A lone tryptophan sits in a loop of today's target, a reverse transcriptase from Nosematidae, or possibly one domain of it. That tryptophan belongs to a site that also includes an exposed strand edge and a spread of hydrophobic side chains, and facing the site we have a 94-residue minibinder.

Here is the target: MENDSAEIRVDTRIGTDIKVSHNKPDILVFDKKRKEILIVEVGRTNLDRLSIVENEKLRKYDLLANELGAIHEARTKIVPYVMTWDGVVTKYHKKYIRELEIKPFLEAYIQYIVL

And here is the starting binder: SEARAYDNVIADLARLLHDVERDGLSIPETLRRIEREIAKLPNTTFTARPLGGGRWDVSLVQRVKDDRLLPAALRVARLVVLILKAAARVARNQ

Backbone model:
Amino acid sequence: MENDSAEIRVDTRIGTDIKVSHNKPDILVFDKKRKEILIVEVGRTNLDRLSIVENEKLRKYDLLANELGAIHEARTKIVPYVMTWDGVVTKYHKKYIRELEIKPFLEAYIQYIVL
Amino acid sequence: SEARAYDNVIADLARLLHDVERDGLSIPETLRRIEREIAKLPNTTFTARPLGGGRWDVSLVQRVKDDRLLPAALRVARLVVLILKAAARVARNQ
Repeated sequence: MENDSAEIRVDTRIGTDIKVSHNKPDILVFDKKRKEILIVEVGRTNLDRLSIVENEKLRKYDLLANELGAIHEARTKIVPYVMTWDGVVTKYHKKYIRELEIKPFLEAYIQYIVL
Repeated sequence: SEARAYDNVIADLARLLHDVERDGLSIPETLRRIEREIAKLPNTTFTARPLGGGRWDVSLVQRVKDDRLLPAALRVARLVVLILKAAARVARNQ
């Protein structure tokens, strides 16, 4: 029995009972205390494609999220972390930051490294 | 303390991201620097294995024991993703 509160995997193929073609997310978070799985995808694009890329990432991992939710009896969420090259995000960005529990100070630091 | 180790690694990884983009670091050098920084963190493993043809199989695994450190661990994960993507982009641009 694991005593971790969470496990984070980057760029790692995630095994499932049923074969899933999109099984290598940028970041996978197993939050064991909350019984929650986050599939976090990081992306950069032009302003005019921001919503399109956000939606593509949501669709891309629906099947993986469903399979992991069933296997682990956990709530699953797909969190697209997509911005432009100059740091512009969708109006849903604050919601995704809150779900990742990123403190506002760290968000400002993130924008610094983007620009 | 563990919190301080995370702060230091986050700062170093942010600098590495800028160095990759500015100086055009090679993929092998970039991977060595990631590995060096990740080694400073508890319960964290970074591996990079060459597959041939200039391709690499990489993995970062963080086993977070204290959920107060989860935001910092997520920050590290995102920086590693950004660094890997930047290194790939730089390599394509030559």

Every structure and binding outcome we discuss is computed, and none is measured.

The starting design holds on in two main ways. Its second strand pairs, backbone to backbone, with the target strand running from S5 to V10. Its third helix lies across the target's I8, I27 and V42 and reaches our tryptophan, W85. Each variant makes one substitution in the best design so far, which I call the current lead.

We begin in the binder's third helix with L82Q, and the predicted binding call is no change. The leucine rests against the target's V42, while the glutamine only grazes it. Loosening this hydrophobic contact has no evident cost, which suggests that it carries little of the load. The starting design remains the current lead.

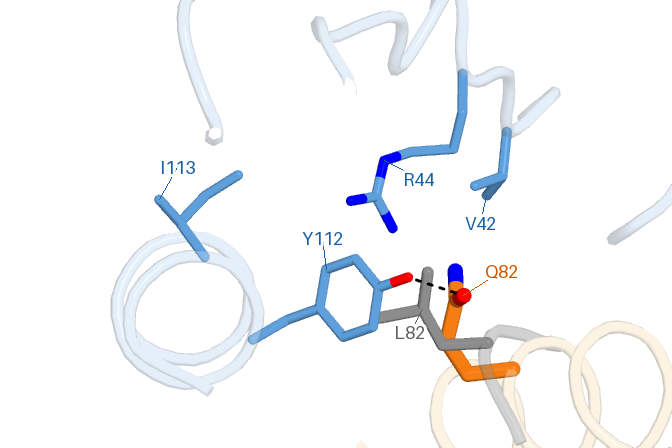
Binder substitution L82Q, with the old side chain in gray, the new one in orange, and target residues V42, R44, Y112 and I113 in blue. Each close-up shows one of several predicted models, with close polar atoms joined by dashes; the discussion ignores those that don't recur across predictions.

Carrying L82E at the same position, the binder is expected to attach with equal firmness. Glutamate trades the V42 contact for a salt bridge to the target's R44. The binder also shifts, gaining some contacts elsewhere and losing others, including that between its R78 and the target's Y81. These changes may simply cancel, and we keep the leucine.

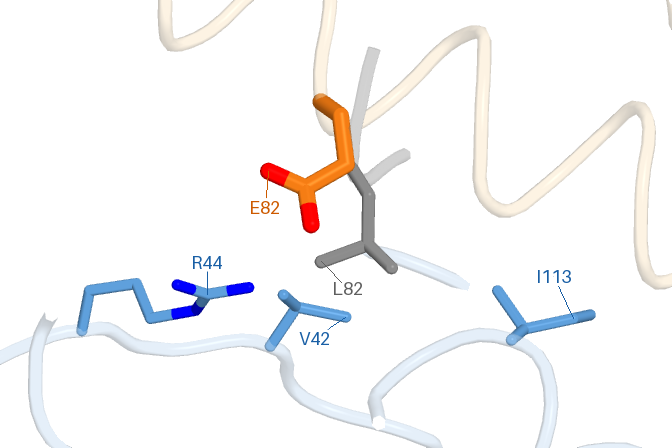
Binder substitution L82E beside target residues V42, R44 and I113.

We try R63Q in the binder's second strand, and binding holds steady, per the model. The arginine has mixed surroundings: it forms salt bridges with the target's D4 and E7, but lies near the positive R9 and K32. Glutamine sits against E7 and hydrogen bonds to it. Giving up attraction and repulsion together plausibly comes out even, and the current lead stands.

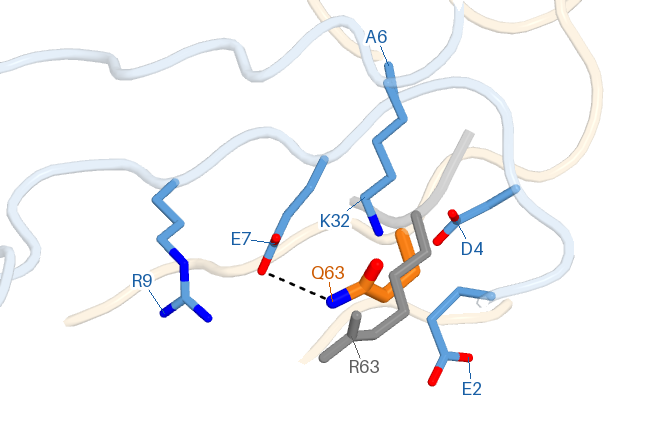
Binder substitution R63Q among target residues D4, E7, R9 and K32.

For L17Y, in the binder's first helix, the computed call is no change. The leucine has no consistent contact with the target, whereas the longer tyrosine reaches the target's I113 and V114. So touching more of the target does not automatically improve a design, and the tyrosine is not carried forward.

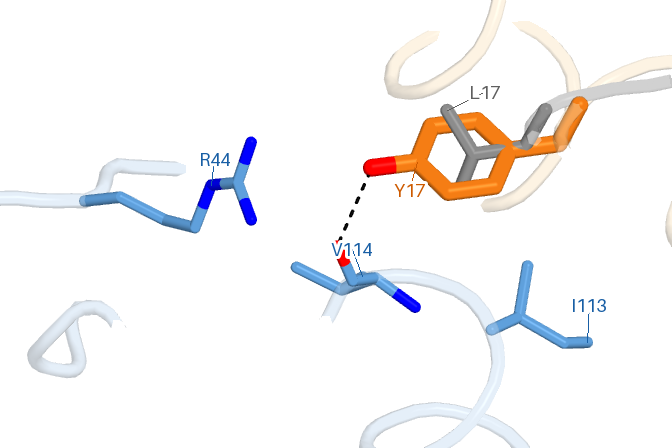
Binder substitution L17Y with target residues R44, I113 and V114.

With I10S, also in the first helix, the binder is predicted to hold on just as firmly. Isoleucine leans on the ring of the target's Y109, and the small, polar serine finds no lasting partner. That contact appears to be dispensable here, but removing it brings no benefit, so I10 stays.

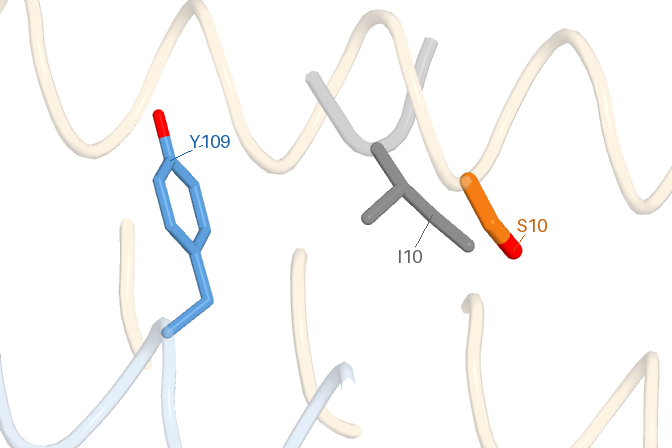
Binder substitution I10S next to target residue Y109.

We try V64E, at the end of the binder's second strand, and modelled binding drops. Both residues make backbone hydrogen bonds with the target's S5 and A6, but only valine nestles its side chain against A6. Next door, the binder's K65 also loses its salt bridge to the target's D4. A likely reading is that this spot suits a compact hydrophobic residue that favors strands, and that an added negative charge disturbs the ion pair beside it. We keep the valine.

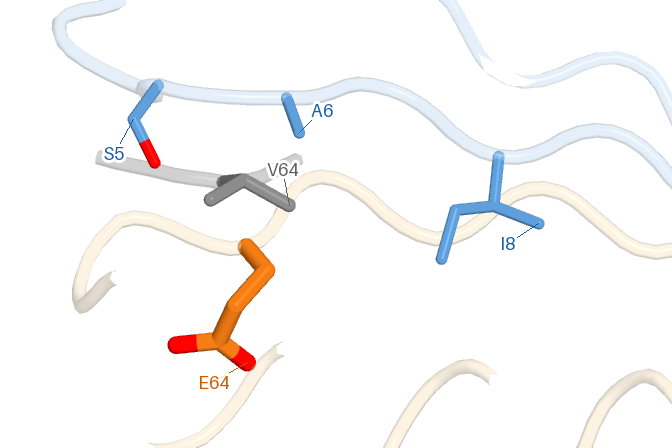
Binder substitution V64E alongside target residues S5, A6 and I8.

The predicted call for K65N, in the loop after that strand, is no change. Lysine hydrogen bonds to the target's N3 and forms the salt bridge with D4, while asparagine merely rests against D4. The current lead stays, and we learn something about V64E: losing that salt bridge probably cannot account for its decline alone.

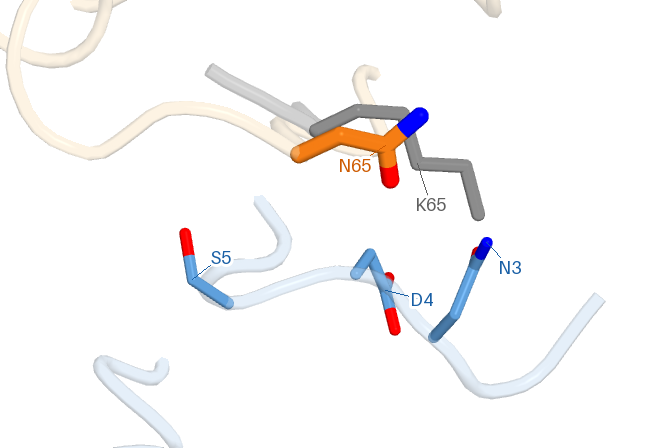
Binder substitution K65N near target residues N3, D4 and S5.

Carrying L74M in its third helix, the binder is expected to attach about as firmly as before. Leucine touches the target's I8 and L100. The flexible methionine keeps I8 and exchanges L100 for I27 and V29. One set of hydrophobic contacts seems to serve as well as the other, and leucine remains.

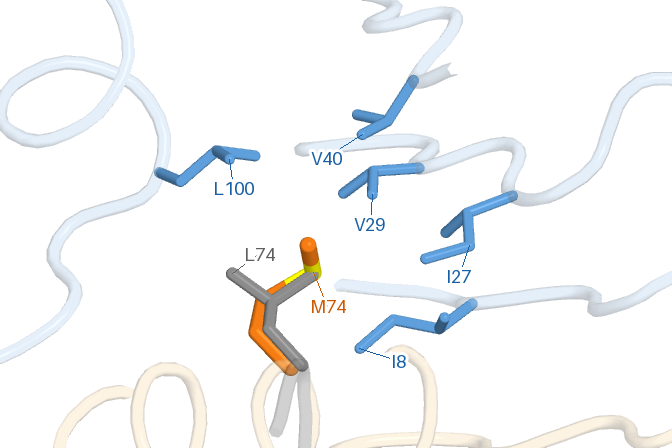
Binder substitution L74M amid target residues I8, I27, V29 and L100.

We try A77I, a turn further along that helix, and predicted binding falls sharply. The alanine sits directly against the target's I27. With isoleucine, the binder can no longer be placed reliably on the target, so we have no new contacts to inspect. My inference is that there is room here for a methyl group and that a bulky, branched side chain holds the helix off the surface. The alanine stays.

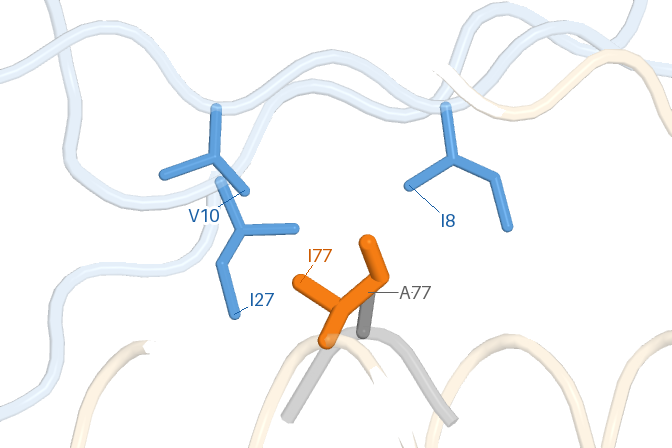
Binder substitution A77I with target residues I8, V10 and I27.

Back on the second strand, the computed call for R63V is no change. Valine still touches the target's D4 but has none of the arginine's charge interactions, favorable or otherwise. The binder moves, and its Q62 no longer lies snugly against the target's I8. We keep arginine, although charged, polar and hydrophobic residues have now fared alike at this position.

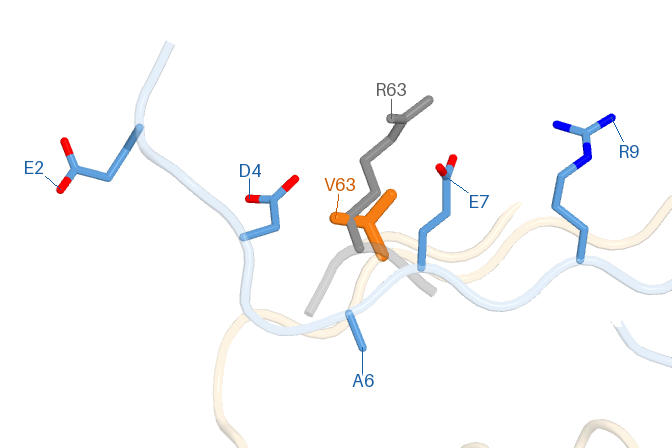
Binder substitution R63V among target residues D4, A6, E7 and R9.

Carrying R75Q in the third helix, the binder is predicted to attach more firmly. Arginine lies against the target's Y109 and I110, whereas the shorter, neutral glutamine settles on I102. Other parts of the binder gain partners too: its D7 forms a salt bridge with the target's K103, its I10 meets the target's L106, and its own I27 meets the target's G15. Some contacts go, including that of the binder's L74 with the target's I8.

Removing a long, positive side chain may let the binder seat itself better, so the benefit need not come from the glutamine's own contact. This variant becomes the current lead.

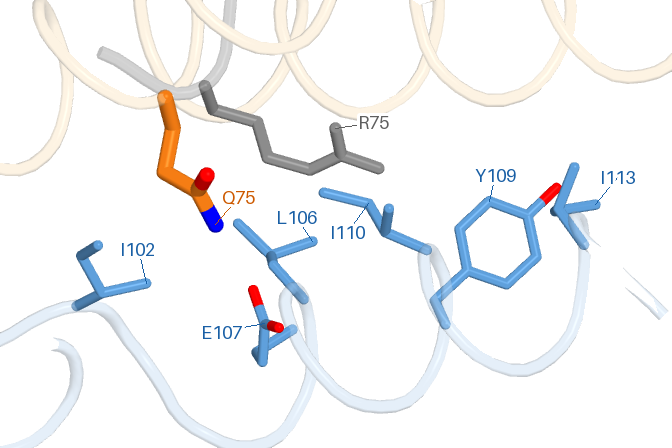
Binder substitution R75Q with target residues I102, L106, Y109 and I110.

On that new background we try K65T, and binding holds level in the model. Threonine touches the target's D4 but gives up the lysine's salt bridge there, along with the hydrogen bond to N3. As with asparagine, the loop seems to manage without its charge. The substitution is set aside.

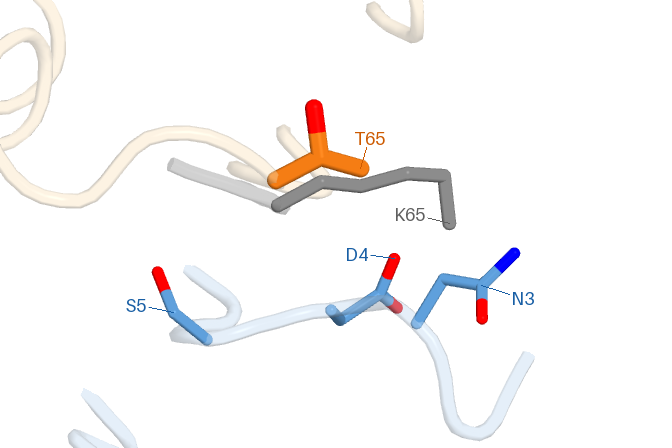
Binder substitution K65T near target residues N3, D4 and S5.

The predicted call for L84M, in the third helix, is neither gain nor loss. Methionine preserves the leucine's contact with the target's I14 and extends to T12, while the binder's L31 also comes up against I14. The two side chains are similar in size and character, which may be why the extra contacts count for little. We retain leucine.

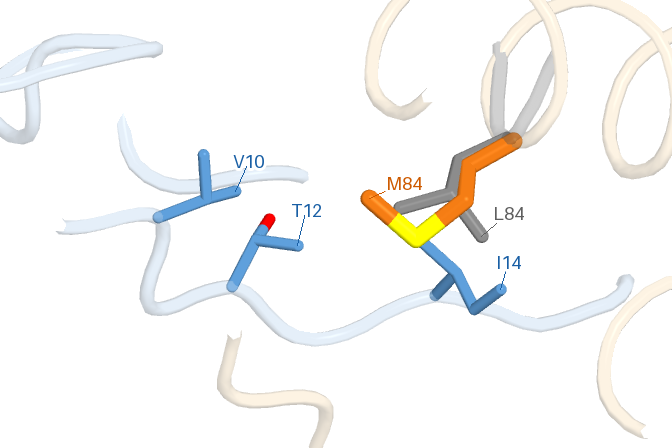
Binder substitution L84M beside target residues V10, T12 and I14.

With L74W, the binder is expected to hold on less firmly. In the current lead, this third-helix leucine touches the target's L100, and tryptophan adds I27, V40 and I102. Further away, though, the binder's E21 loses a salt bridge with the target's R44, and its I27 and L51 come away from the target's G15 and R13, even as some other contacts form. Since methionine is tolerated here in the starting design, the trouble may be the large, rigid ring, which could fit locally at the expense of the wider interface. Leucine stays.

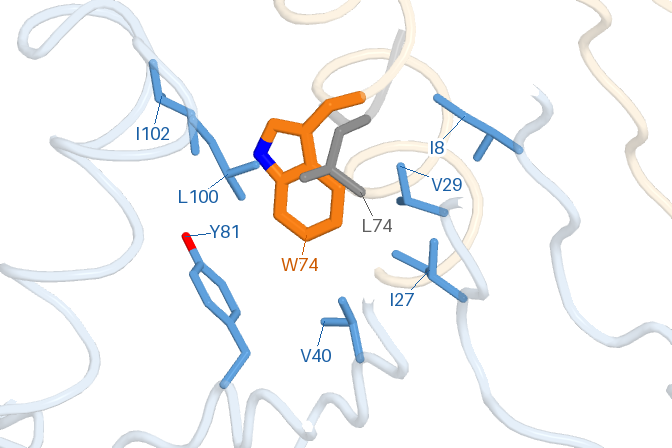
Binder substitution L74W amid target residues I27, V40, L100 and I102.

We try R78I, in the middle of the third helix, and binding rises substantially, per the model. The arginine lies across the target's V42 and Y81 and forms a salt bridge with E107. Isoleucine keeps Y81, gives up the others and meets the target's I27.

Why might losing a salt bridge go with such a gain? This patch is largely hydrophobic, and shielding a charged group from water is costly even when it has a partner. Isoleucine probably covers the patch without paying that price. The current lead now carries both R75Q and R78I.

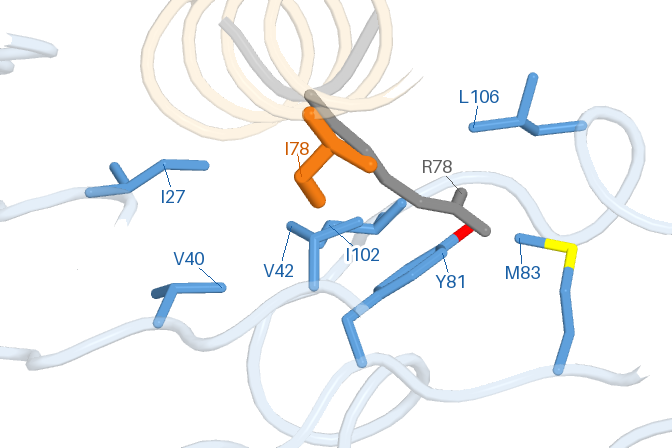
Binder substitution R78I with target residues I27, V40, V42 and Y81.

For Q62M, in the second strand, the computed call is no change. Glutamine and methionine both lie against the target's I8 and pair with its backbone, an interaction that needs no particular side-chain tip. Elsewhere, some hydrophobic contacts appear and some polar ones disappear, with no evident net effect. We keep glutamine.

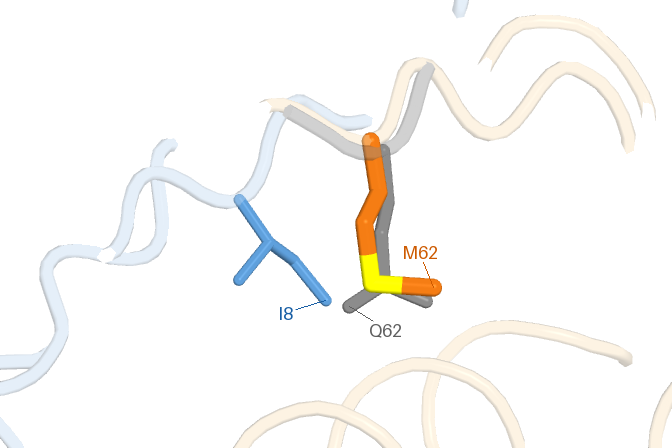
Binder substitution Q62M next to target residue I8.

Carrying Q75H, the binder is predicted to attach as firmly as the current lead. Glutamine touches the target's I102 and hydrogen bonds to the backbone of K103. Histidine keeps I102, spreads onto L106, E107 and I110, and hydrogen bonds to E107 instead. The tie fits the idea that shedding arginine matters more at this helix position than any particular hydrogen bond. Glutamine remains.

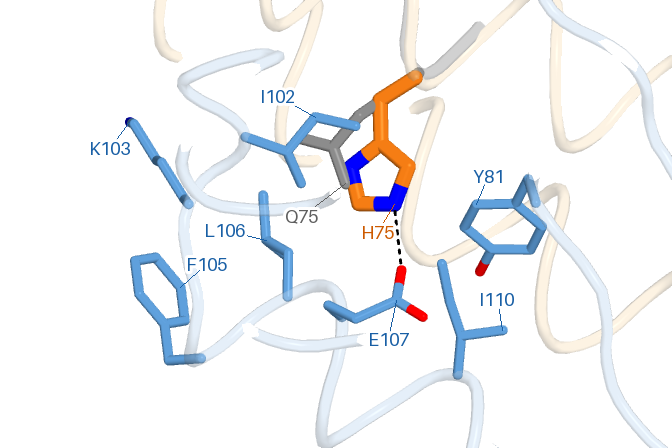
Binder substitution Q75H among target residues I102, K103, L106, E107 and I110.

We try K65L in the binder's loop, and modelled binding stays where it is. Leucine maintains contact with the target's D4 but cannot form the salt bridge. A hydrophobic residue thus does about as well as the polar ones, suggesting that little depends on this side chain. The current lead keeps its lysine.

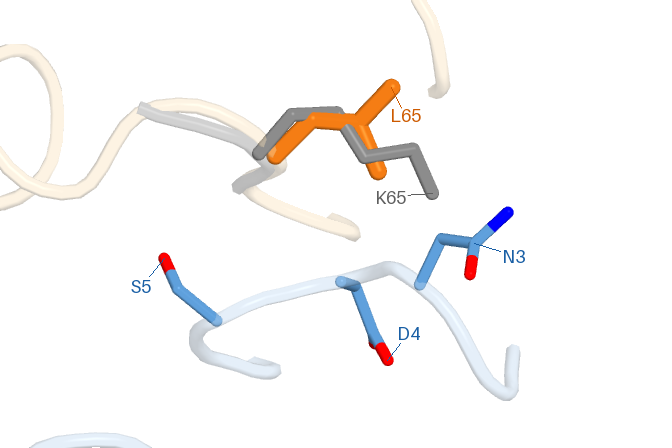
Binder substitution K65L near target residues N3, D4 and S5.

The predicted call for A91S, near the end of the third helix, is no change. Alanine and serine both rest on the target's T16, and the added hydroxyl finds no hydrogen bond across the interface. One small residue apparently stands in for another, and we keep alanine.

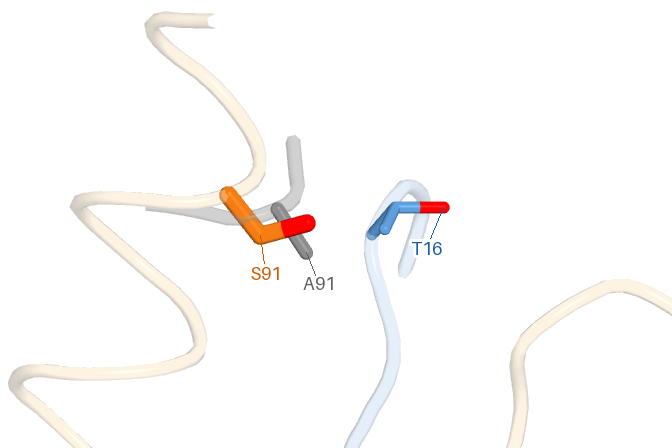
Binder substitution A91S beside target residue T16.

The best design overall, then, is the starting binder with R75Q and R78I. It is predicted to bind far better than the starting design, and its interface is modelled with confidence.

Here is its sequence: SEARAYDNVIADLARLLHDVERDGLSIPETLRRIEREIAKLPNTTFTARPLGGGRWDVSLVQRVKDDRLLPAALQVAILVVLILKAAARVARNQ

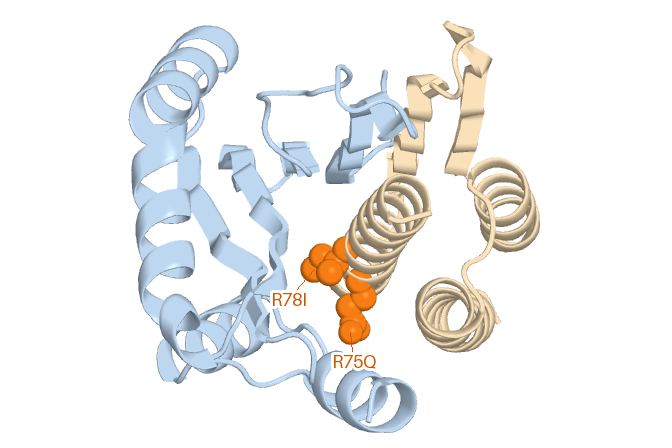
The whole final complex, with the target in pale blue, the binder in pale orange, and the side chains introduced by R75Q and R78I as orange spheres.

So what does this target want from a binder? The predictions favor a strand that pairs with its exposed edge, together with a helix that covers its hydrophobic face. Along the strand, the binder's W56, V58, L60, Q62 and V64 make backbone hydrogen bonds with the target between S5 and I14. Side chains have some latitude at binder positions 62 and 63, but at 64 a compact hydrophobic valine is favored over glutamate.

On the helix, the predictions favor isoleucine at binder position 78, against the target's I27 and Y81, and a mid-sized, largely uncharged polar residue at 75, either glutamine or histidine, against the target's I102. They favor a small alanine at 77, and leucine or methionine at 74. The binder's L70 and V81 extend that hydrophobic surface, its K85 pairs with the target's D26, and its R89 rests on the target's W85, though no variant tests those positions.

What the predictions tell us to avoid is arginine at binder position 75 or 78, glutamate at 64, a ring as large as tryptophan at 74 and, above all, added bulk at 77. Making or breaking salt bridges at 63, 65 and 82 changes little. Predicted binding responds most where the helix meets the target's hydrophobic face, and there it favors uncharged side chains of a size that fits.